The target is the VRR-NUC domain protein.

Target sequence: MKHLESNIQRAFVRWFRLQYPEYALNLTSVPNGGLRSKTEAAIMKAEGMTAGAADLLLLVPRDGFGVLGLEFKTQVKGSRQTPAQKQWQKSFEQVGNKYVLVRTLNEAITAVQNYLDK

Starting binder: RPSFRYENEKGNSLFIVVRRAPDSDEVIIAFFISSPYAGYVKMKTYRIPESEFSLETLLSKLRLVDPDVARESPELVERARRYVEEVKEELRQ

This is the structural model for those sequences.
């Protein structure tokens, strides 16, 4: 259970790279978490790390959207967006991107296929 | 581009991707099995000669990955048959 979110994301990435090899370099993770010293956190922020960013970005425009952002959660009780994630989502969508929160591998695959196959 | 997904009666989802391996006459067969309420995700990849790729080979590999998901139904077999035909057509190109 503690690793389910990561397992879903890793399976999705492997599936994506096999299903859409032409876009393999256009799907990238956004590392923006973990424990850091105060000094390390300040450096990462100065380098452009933004709290609440989606877990994955698909940098392929579709249907008037510039980027598809995927946020992975599970169906476990308490697996929810943080306030920073909600604020980031709002900002991301306001500038013409698409954000999808997914809780299963099926949802992640469906979201990407709907986005790319239009 | 062919894609395959199937949900069994227990709510487990199956995804299959088949593609030609880079610089090779082999195909990669990847299985992804997800049970969101049982809390697992399983994935397994096989690499076989393209000449051995068939519905029977696909189903036999699926049985090795997860016998419960592979429990045959006419729907699973028919969807798998259609998927194999689509993949073979793509591989000819």
């Amino acid at each position: 259970m503690k690793h389910l979110e990561s397992n879903i994301q890793r399976a999705f990435v492997r599936w994506f790279r096999l299903q859409y090899p032409e876009y393999a370099l256009n799907l990238t993770s956004v590392p923006n978490g973990g424990l850091r010293s105060k000094t390390e956190a300040a450096i990462m922020k100065a380098e452009g790390m933004t709290a609440g960013a989606a877990d994955l970005l698909l940098l392929v425009p579709r249907d008037g959207f510039g980027v598809l952002g995927l946020e992975f959660k599970t169906q476990v009780k308490g697996s929810r967006q943080t306030p920073a994630q909600k604020q980031w989502q709002k900002s991301f969508e306001q500038v013409g991107n698409k954000y999808v929160l997914v809780r299963t591998l099926n949802e992640a695959i469906t979201a990407v296929q709907n986005y790319l196959d239009k | 581009r062919p894609s395959f997904r199937y949900e069994n009666e227990k709510g487990n989802s199956l995804f299959i991707v088949v593609r030609r391996a880079p610089d090779s006459d082999e195909v990669i067969i990847a299985f992804f099995i997800s049970s969101p309420y049982a809390g697992y995700v399983k994935m397994k990849t096989y690499r076989i000669p393209e000449s051995e790729f068939s519905l029977e080979t696909l189903l036999s590999k699926l049985r090795l990955v997860d016998p419960d998901v592979a429990r045959e139904s006419p729907e699973l077999v028919e969807r798998a048959r259609r998927y194999v035909e689509e993949v073979k057509e793509e591989l000819r190109q």

Nothing here was tested at the bench, so all structures and effects on binding are computed predictions.

The first trial, Arg1Lys/Arg5Met/Val17Gln/Ser34Tyr, was predicted to be severely damaging. In the starting binder, which served as the reference, Arg1 had formed a salt bridge with target Glu22, and Arg5 had hydrogen-bonded to target Asn106, Thr110 and Gln113. On the binder's strands, Val17 had rested against target Leu18 and Gln19, and Ser34 against Leu105. The variant could not be placed reliably on the target, so the blame could not be assigned.

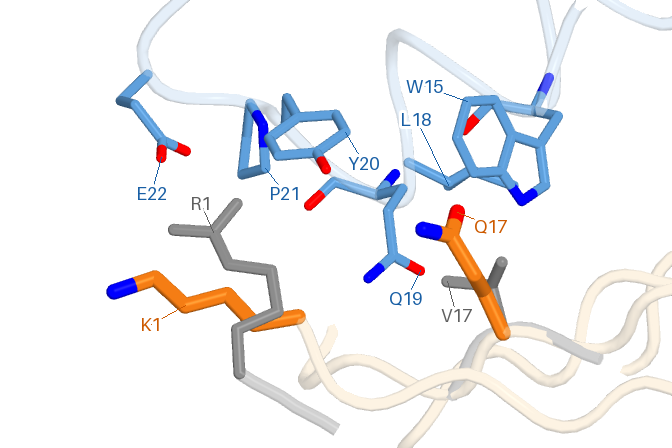
Val17Gln and Arg1Lys, overlaid on the reference pose near target Leu18, Gln19 and Glu22, with old side chains gray, new ones orange and target residues blue. Here and below, any dashes link polar atoms that lie close in one sampled model; only those that persist from model to model count as bonds in the text.

With Pro2Asn/Arg5Leu, predicted affinity was lower. Asn2 kept proline's backbone hydrogen bond to target Gln19, but Leu5, on the first strand, only grazed Asn106. A leucine side chain cannot replace arginine's hydrogen bonds to that polar patch, which probably explained the drop.

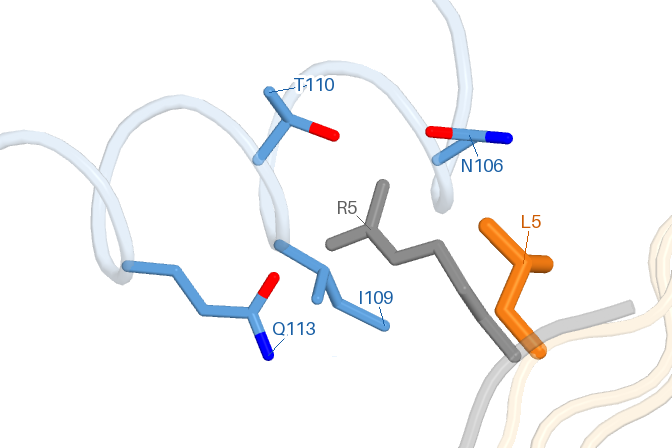
Arg5Leu beside target Asn106, Thr110 and Gln113.

Ser3Arg/Gly39Ser scored above the reference and replaced it. Ser3, in the binder's N-terminal loop, had hardly reached target Gln19 and Gln113, whereas the long, positive arginine made a salt bridge with Asp117. Loop position 39 only brushed target Leu4 before and after, so the new charge pair was the likelier source of the gain.

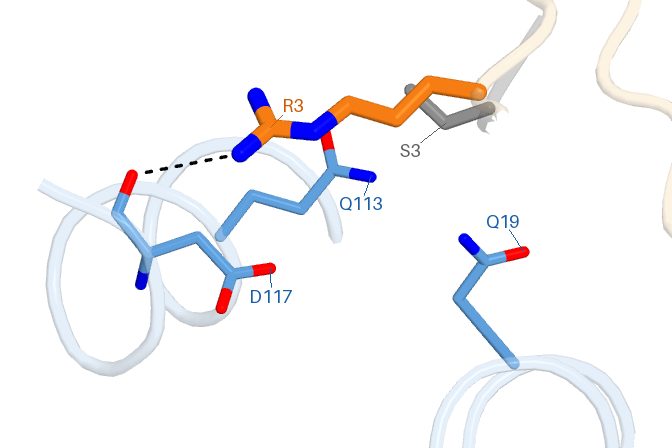
Ser3Arg with target Gln19, Gln113 and Asp117.

Pro2Trp/Ile28Val was predicted to destabilize the complex greatly. Pro2 had bonded to target Gln19 through its backbone, and Ile28, on the third strand, had lain against Leu18. One change added much bulk and the other trimmed a hydrophobic contact, but no dependable pose emerged to show which mattered.

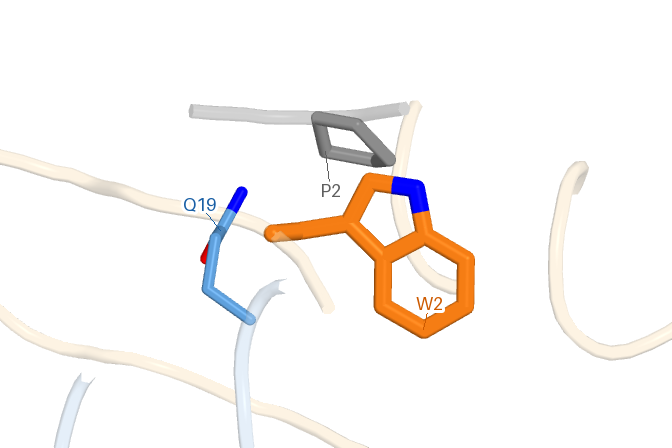
Pro2Trp, overlaid on the reference pose beside target Gln19.

Next came Arg1Met/Arg3Val, which scored below the reference. Met1 held target Gln19 by a backbone hydrogen bond but gave up arginine's packing on Gln19 and Tyr20 and its salt bridge to Glu22. Val3 leaned on target Gln19 and Gln113 instead of pairing with Asp117. Nonpolar contact apparently could not make up for leaving those acidic residues unpaired.

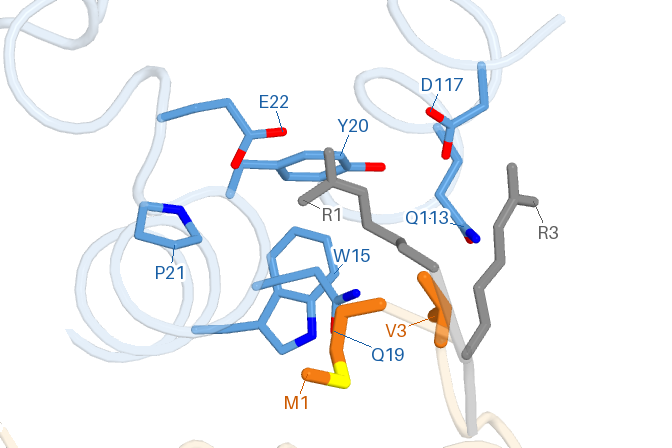
Arg1Met and Arg3Val near target Gln19, Tyr20, Glu22, Gln113 and Asp117.

Predicted affinity was far lower for Ala30Lys/Phe32Ile, both on the third strand. Ala30 had scarcely met target Leu18, while Lys30 brought a positive charge up against target Arg14. Phe32 had covered target Ala11, Arg14 and Trp15, and the smaller isoleucine reached Trp15 and Leu105 instead. Charge repulsion and loss of the broad ring could each have contributed.

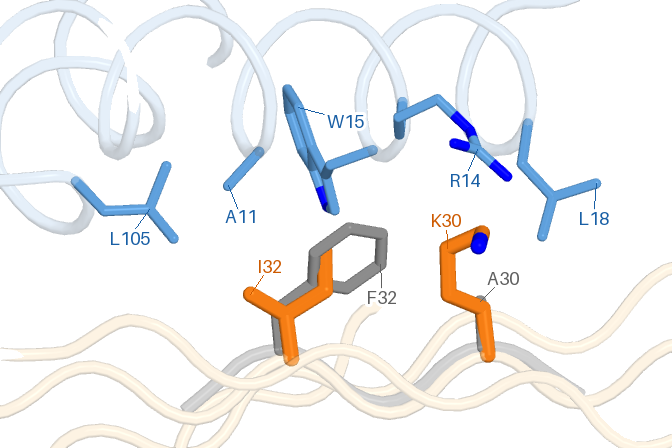
Ala30Lys and Phe32Ile among target Ala11, Arg14, Trp15, Leu18 and Leu105.

Arg3Lys/Phe15Arg also scored far below the reference. Lys3 preserved the salt bridge to target Asp117, which pointed suspicion at position 15 on the second strand. There phenylalanine had packed against target Asn106 and Ile109. Arginine still touched Ile109 and hydrogen-bonded to Asn106, Thr110 and Gln113, while binder Arg5 lost its bond to Thr110. The new arginine may have competed with its neighbor while covering a hydrophobic spot less well.

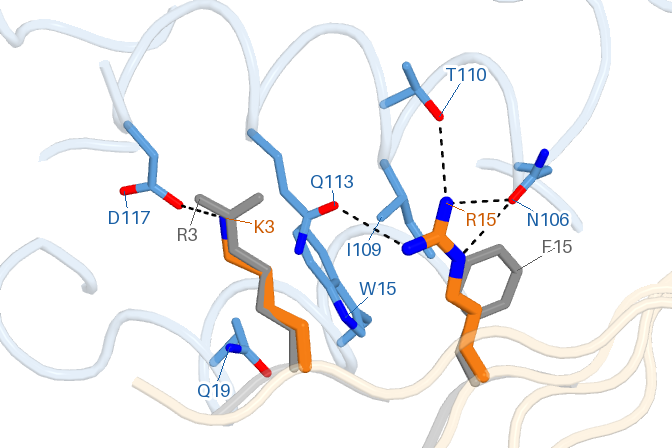
Phe15Arg and Arg3Lys near target Asn106, Ile109, Thr110, Gln113 and Asp117.

Ser34Asp/Ser73Ala was predicted to be advantageous and became the reference. Ser34, on the third strand, had only skimmed target Leu105. Aspartate packed against it and hydrogen-bonded to the backbone of Leu105 and Asn106. Those residues begin a target helix, where exposed backbone NH groups suit a carboxylate, so this probably acted as a helix cap. Position 73 had no lasting target contact in either form.

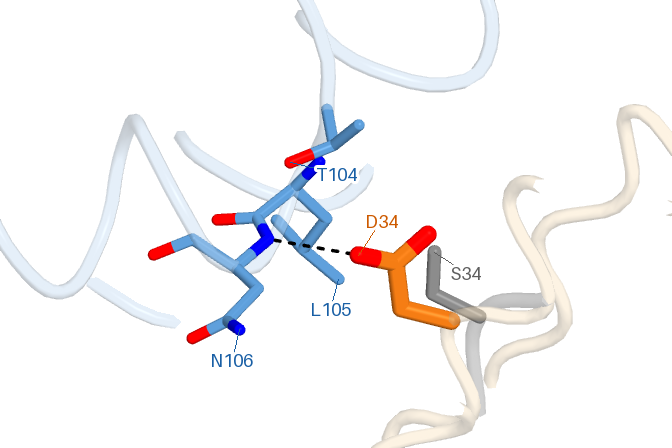
Ser34Asp beside target Thr104, Leu105 and Asn106.

Glu9Ile/Ser13Val/Asp23Gly/Met43Glu was predicted to stabilize the complex, and all four changes were carried forward. On the fourth strand, Glu43 kept methionine's packing against target Ala11 and Arg14 and added a salt bridge to Arg14. Val13 stayed against target Asn106 without serine's hydrogen bond, while loop positions 9 and 23 made no steady target contact. The salt bridge was a plausible reason for the gain, though it was not tested alone.

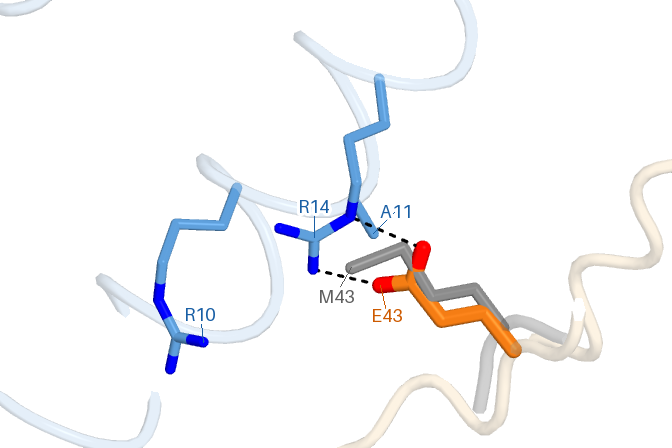
Met43Glu with target Arg10, Ala11 and Arg14.

Arg1Met/Arg19His came with lower predicted affinity. Met1 again forfeited the contacts with target Tyr20 and Glu22. On the second strand, binder Arg19 had stretched across target Leu18 and Pro21, whereas the shorter histidine reached only Leu18. Both changes shrank the coverage of this target loop, and either may have been costly.

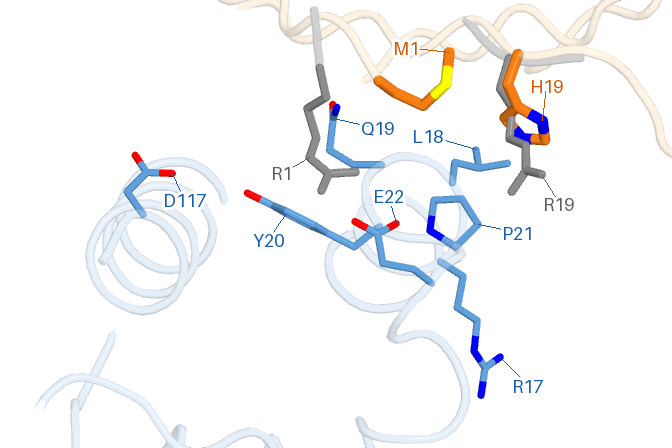
Arg1Met and Arg19His near target Leu18, Tyr20, Pro21 and Glu22.

Pro2Gly/Phe32Pro was predicted to be highly damaging. Phe32 had spanned target Ala11, Arg14, Trp15 and Leu105, and proline both removed that ring and took away a backbone NH within a strand. Glycine may also have loosened the loop holding target Gln19. These remained guesses, because the variant's placement was too uncertain to read.

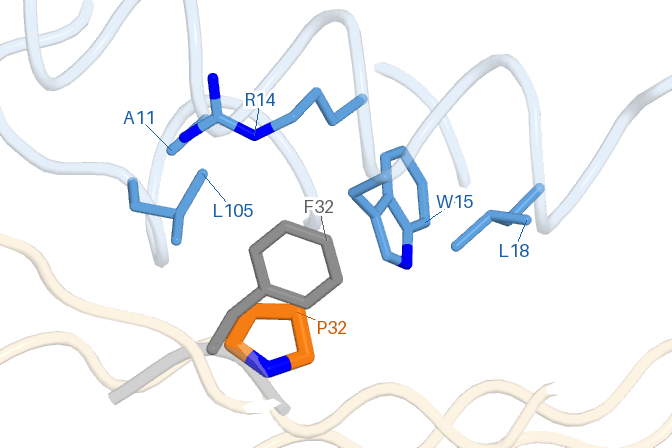
Phe32Pro with target Ala11, Arg14, Trp15, Leu18 and Leu105.

For Phe15Leu/Ala30Val, predicted affinity was much lower. Leu15 kept target Ile109 but traded Asn106 for Leu105, and Val30 pressed on Leu18, which alanine had only grazed. Binder Val17 meanwhile lost touch with target Trp15 and Gln19. Both changes were hydrophobic, so the trouble may have been shape, with the sheet sitting differently on the target.

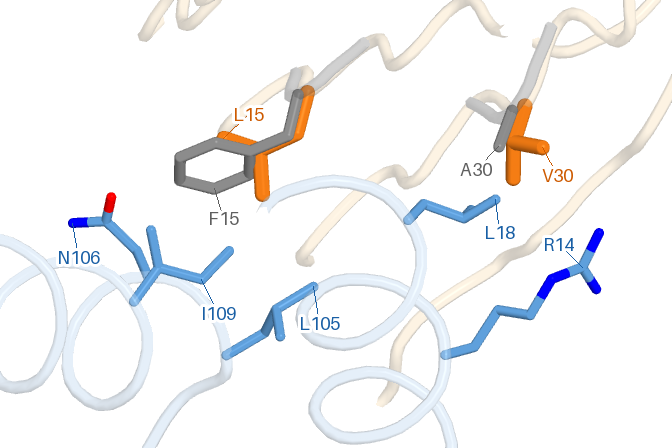
Phe15Leu and Ala30Val near target Leu18, Leu105, Asn106 and Ile109.

Arg5Lys/Ala38Lys/Tyr40His/Glu43Leu scored below the reference. Lys5 retained the hydrogen bond to target Asn106, and loop positions 38 and 40 had little or no target contact either way. Leu43 still lay against target Arg14 but lost both the salt bridge and the contact with Ala11, making it the leading suspect.

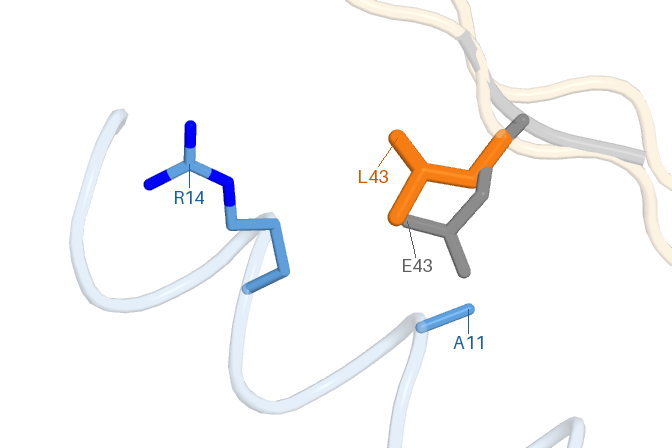
Glu43Leu beside target Ala11 and Arg14.

Ala30Gln/Ala38Gly was predicted to be strongly destabilizing. Gln30 packed onto target Leu18 while binder Ile28 lost its contact there. Gly38 came faintly into touch with target Leu4, Ile8 and Thr104, and binder Val41 lost its hold on Asn7 and Ile8. Crowding at position 30 or a more flexible loop could have been responsible.

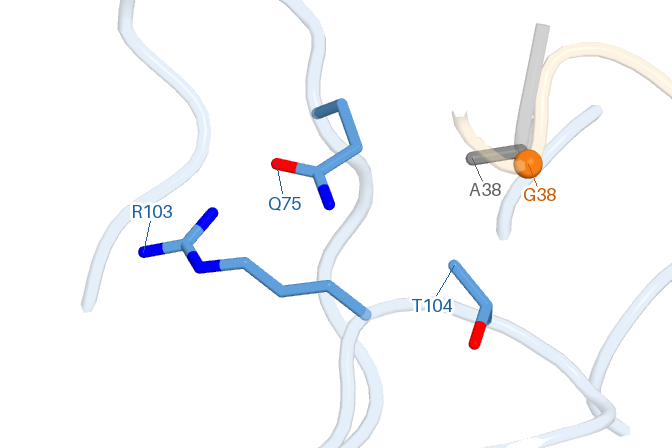
Ala38Gly near target Gln75, Arg103 and Thr104.

Tyr37Phe/Glu43Asp was predicted to be tolerated, scoring about level with the reference, which stayed in place. Loop residue 37 gave up only a glancing contact with target Gln75. The shorter Asp43 no longer packed on target Ala11 and Arg14 but kept the salt bridge, suggesting that charge mattered more than length here.

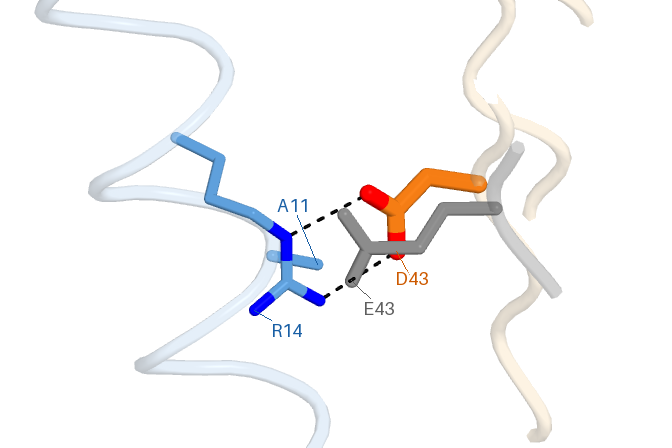
Glu43Asp beside target Ala11 and Arg14.

With Pro2Tyr/Phe32Trp, predicted affinity was lower. Tyr2 maintained the backbone hydrogen bond to target Gln19. Trp32 hydrogen-bonded to the backbone of target Ala11 and reached Leu18, but left Arg14, while binder Val17 and Glu43 lost their packing on Trp15 and Ala11, respectively. The larger ring may have displaced its neighbors, although losing proline could also have hurt.

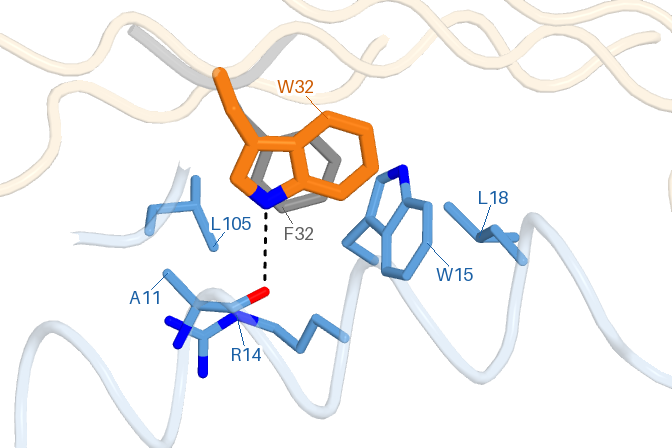
Phe32Trp among target Ala11, Arg14, Trp15, Leu18 and Leu105.

The best design overall combined Ser3Arg/Gly39Ser, Ser34Asp/Ser73Ala and Glu9Ile/Ser13Val/Asp23Gly/Met43Glu. It scored far above the starting binder, and its interface was predicted with confidence.

Final binder: RPRFRYENIKGNVLFIVVRRAPGSDEVIIAFFIDSPYASYVKEKTYRIPESEFSLETLLSKLRLVDPDVAREAPELVERARRYVEEVKEELRQ

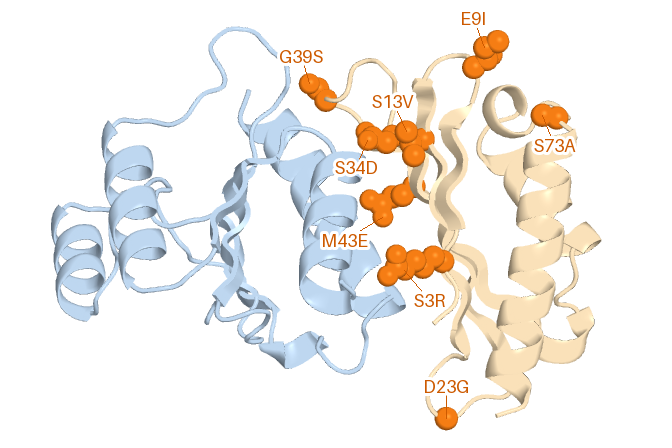
The final complex, with the target pale blue, the binder pale orange and side chains that differ from the start as orange spheres.

For this target, the predictions favored a hydrophobic sheet face ringed by matched charges. Binder Phe32 covered target Ala11, Arg14, Trp15 and Leu105, and Phe15 covered Asn106 and Ile109. Binder Val17, Ile28 and the long side chain of Arg19 gathered around target Leu18, while Val41 met Ile8, Ala11 and Leu105. At the edges, the predictions favored positive side chains at binder positions 1 and 3 for target Glu22 and Asp117, and a hydrogen-bond donor at 5 for Asn106. They also favored aspartate at 34 for the backbone of target Leu105 and Asn106, and either acidic residue at 43 for Arg14.

The predictions disfavored replacing Phe15, Phe32 or Pro2, enlarging Ala30, placing a positive charge beside target Arg14, and swapping the charged contacts for nonpolar ones. Since every trial combined changes, each of these position-by-position preferences remained an inference.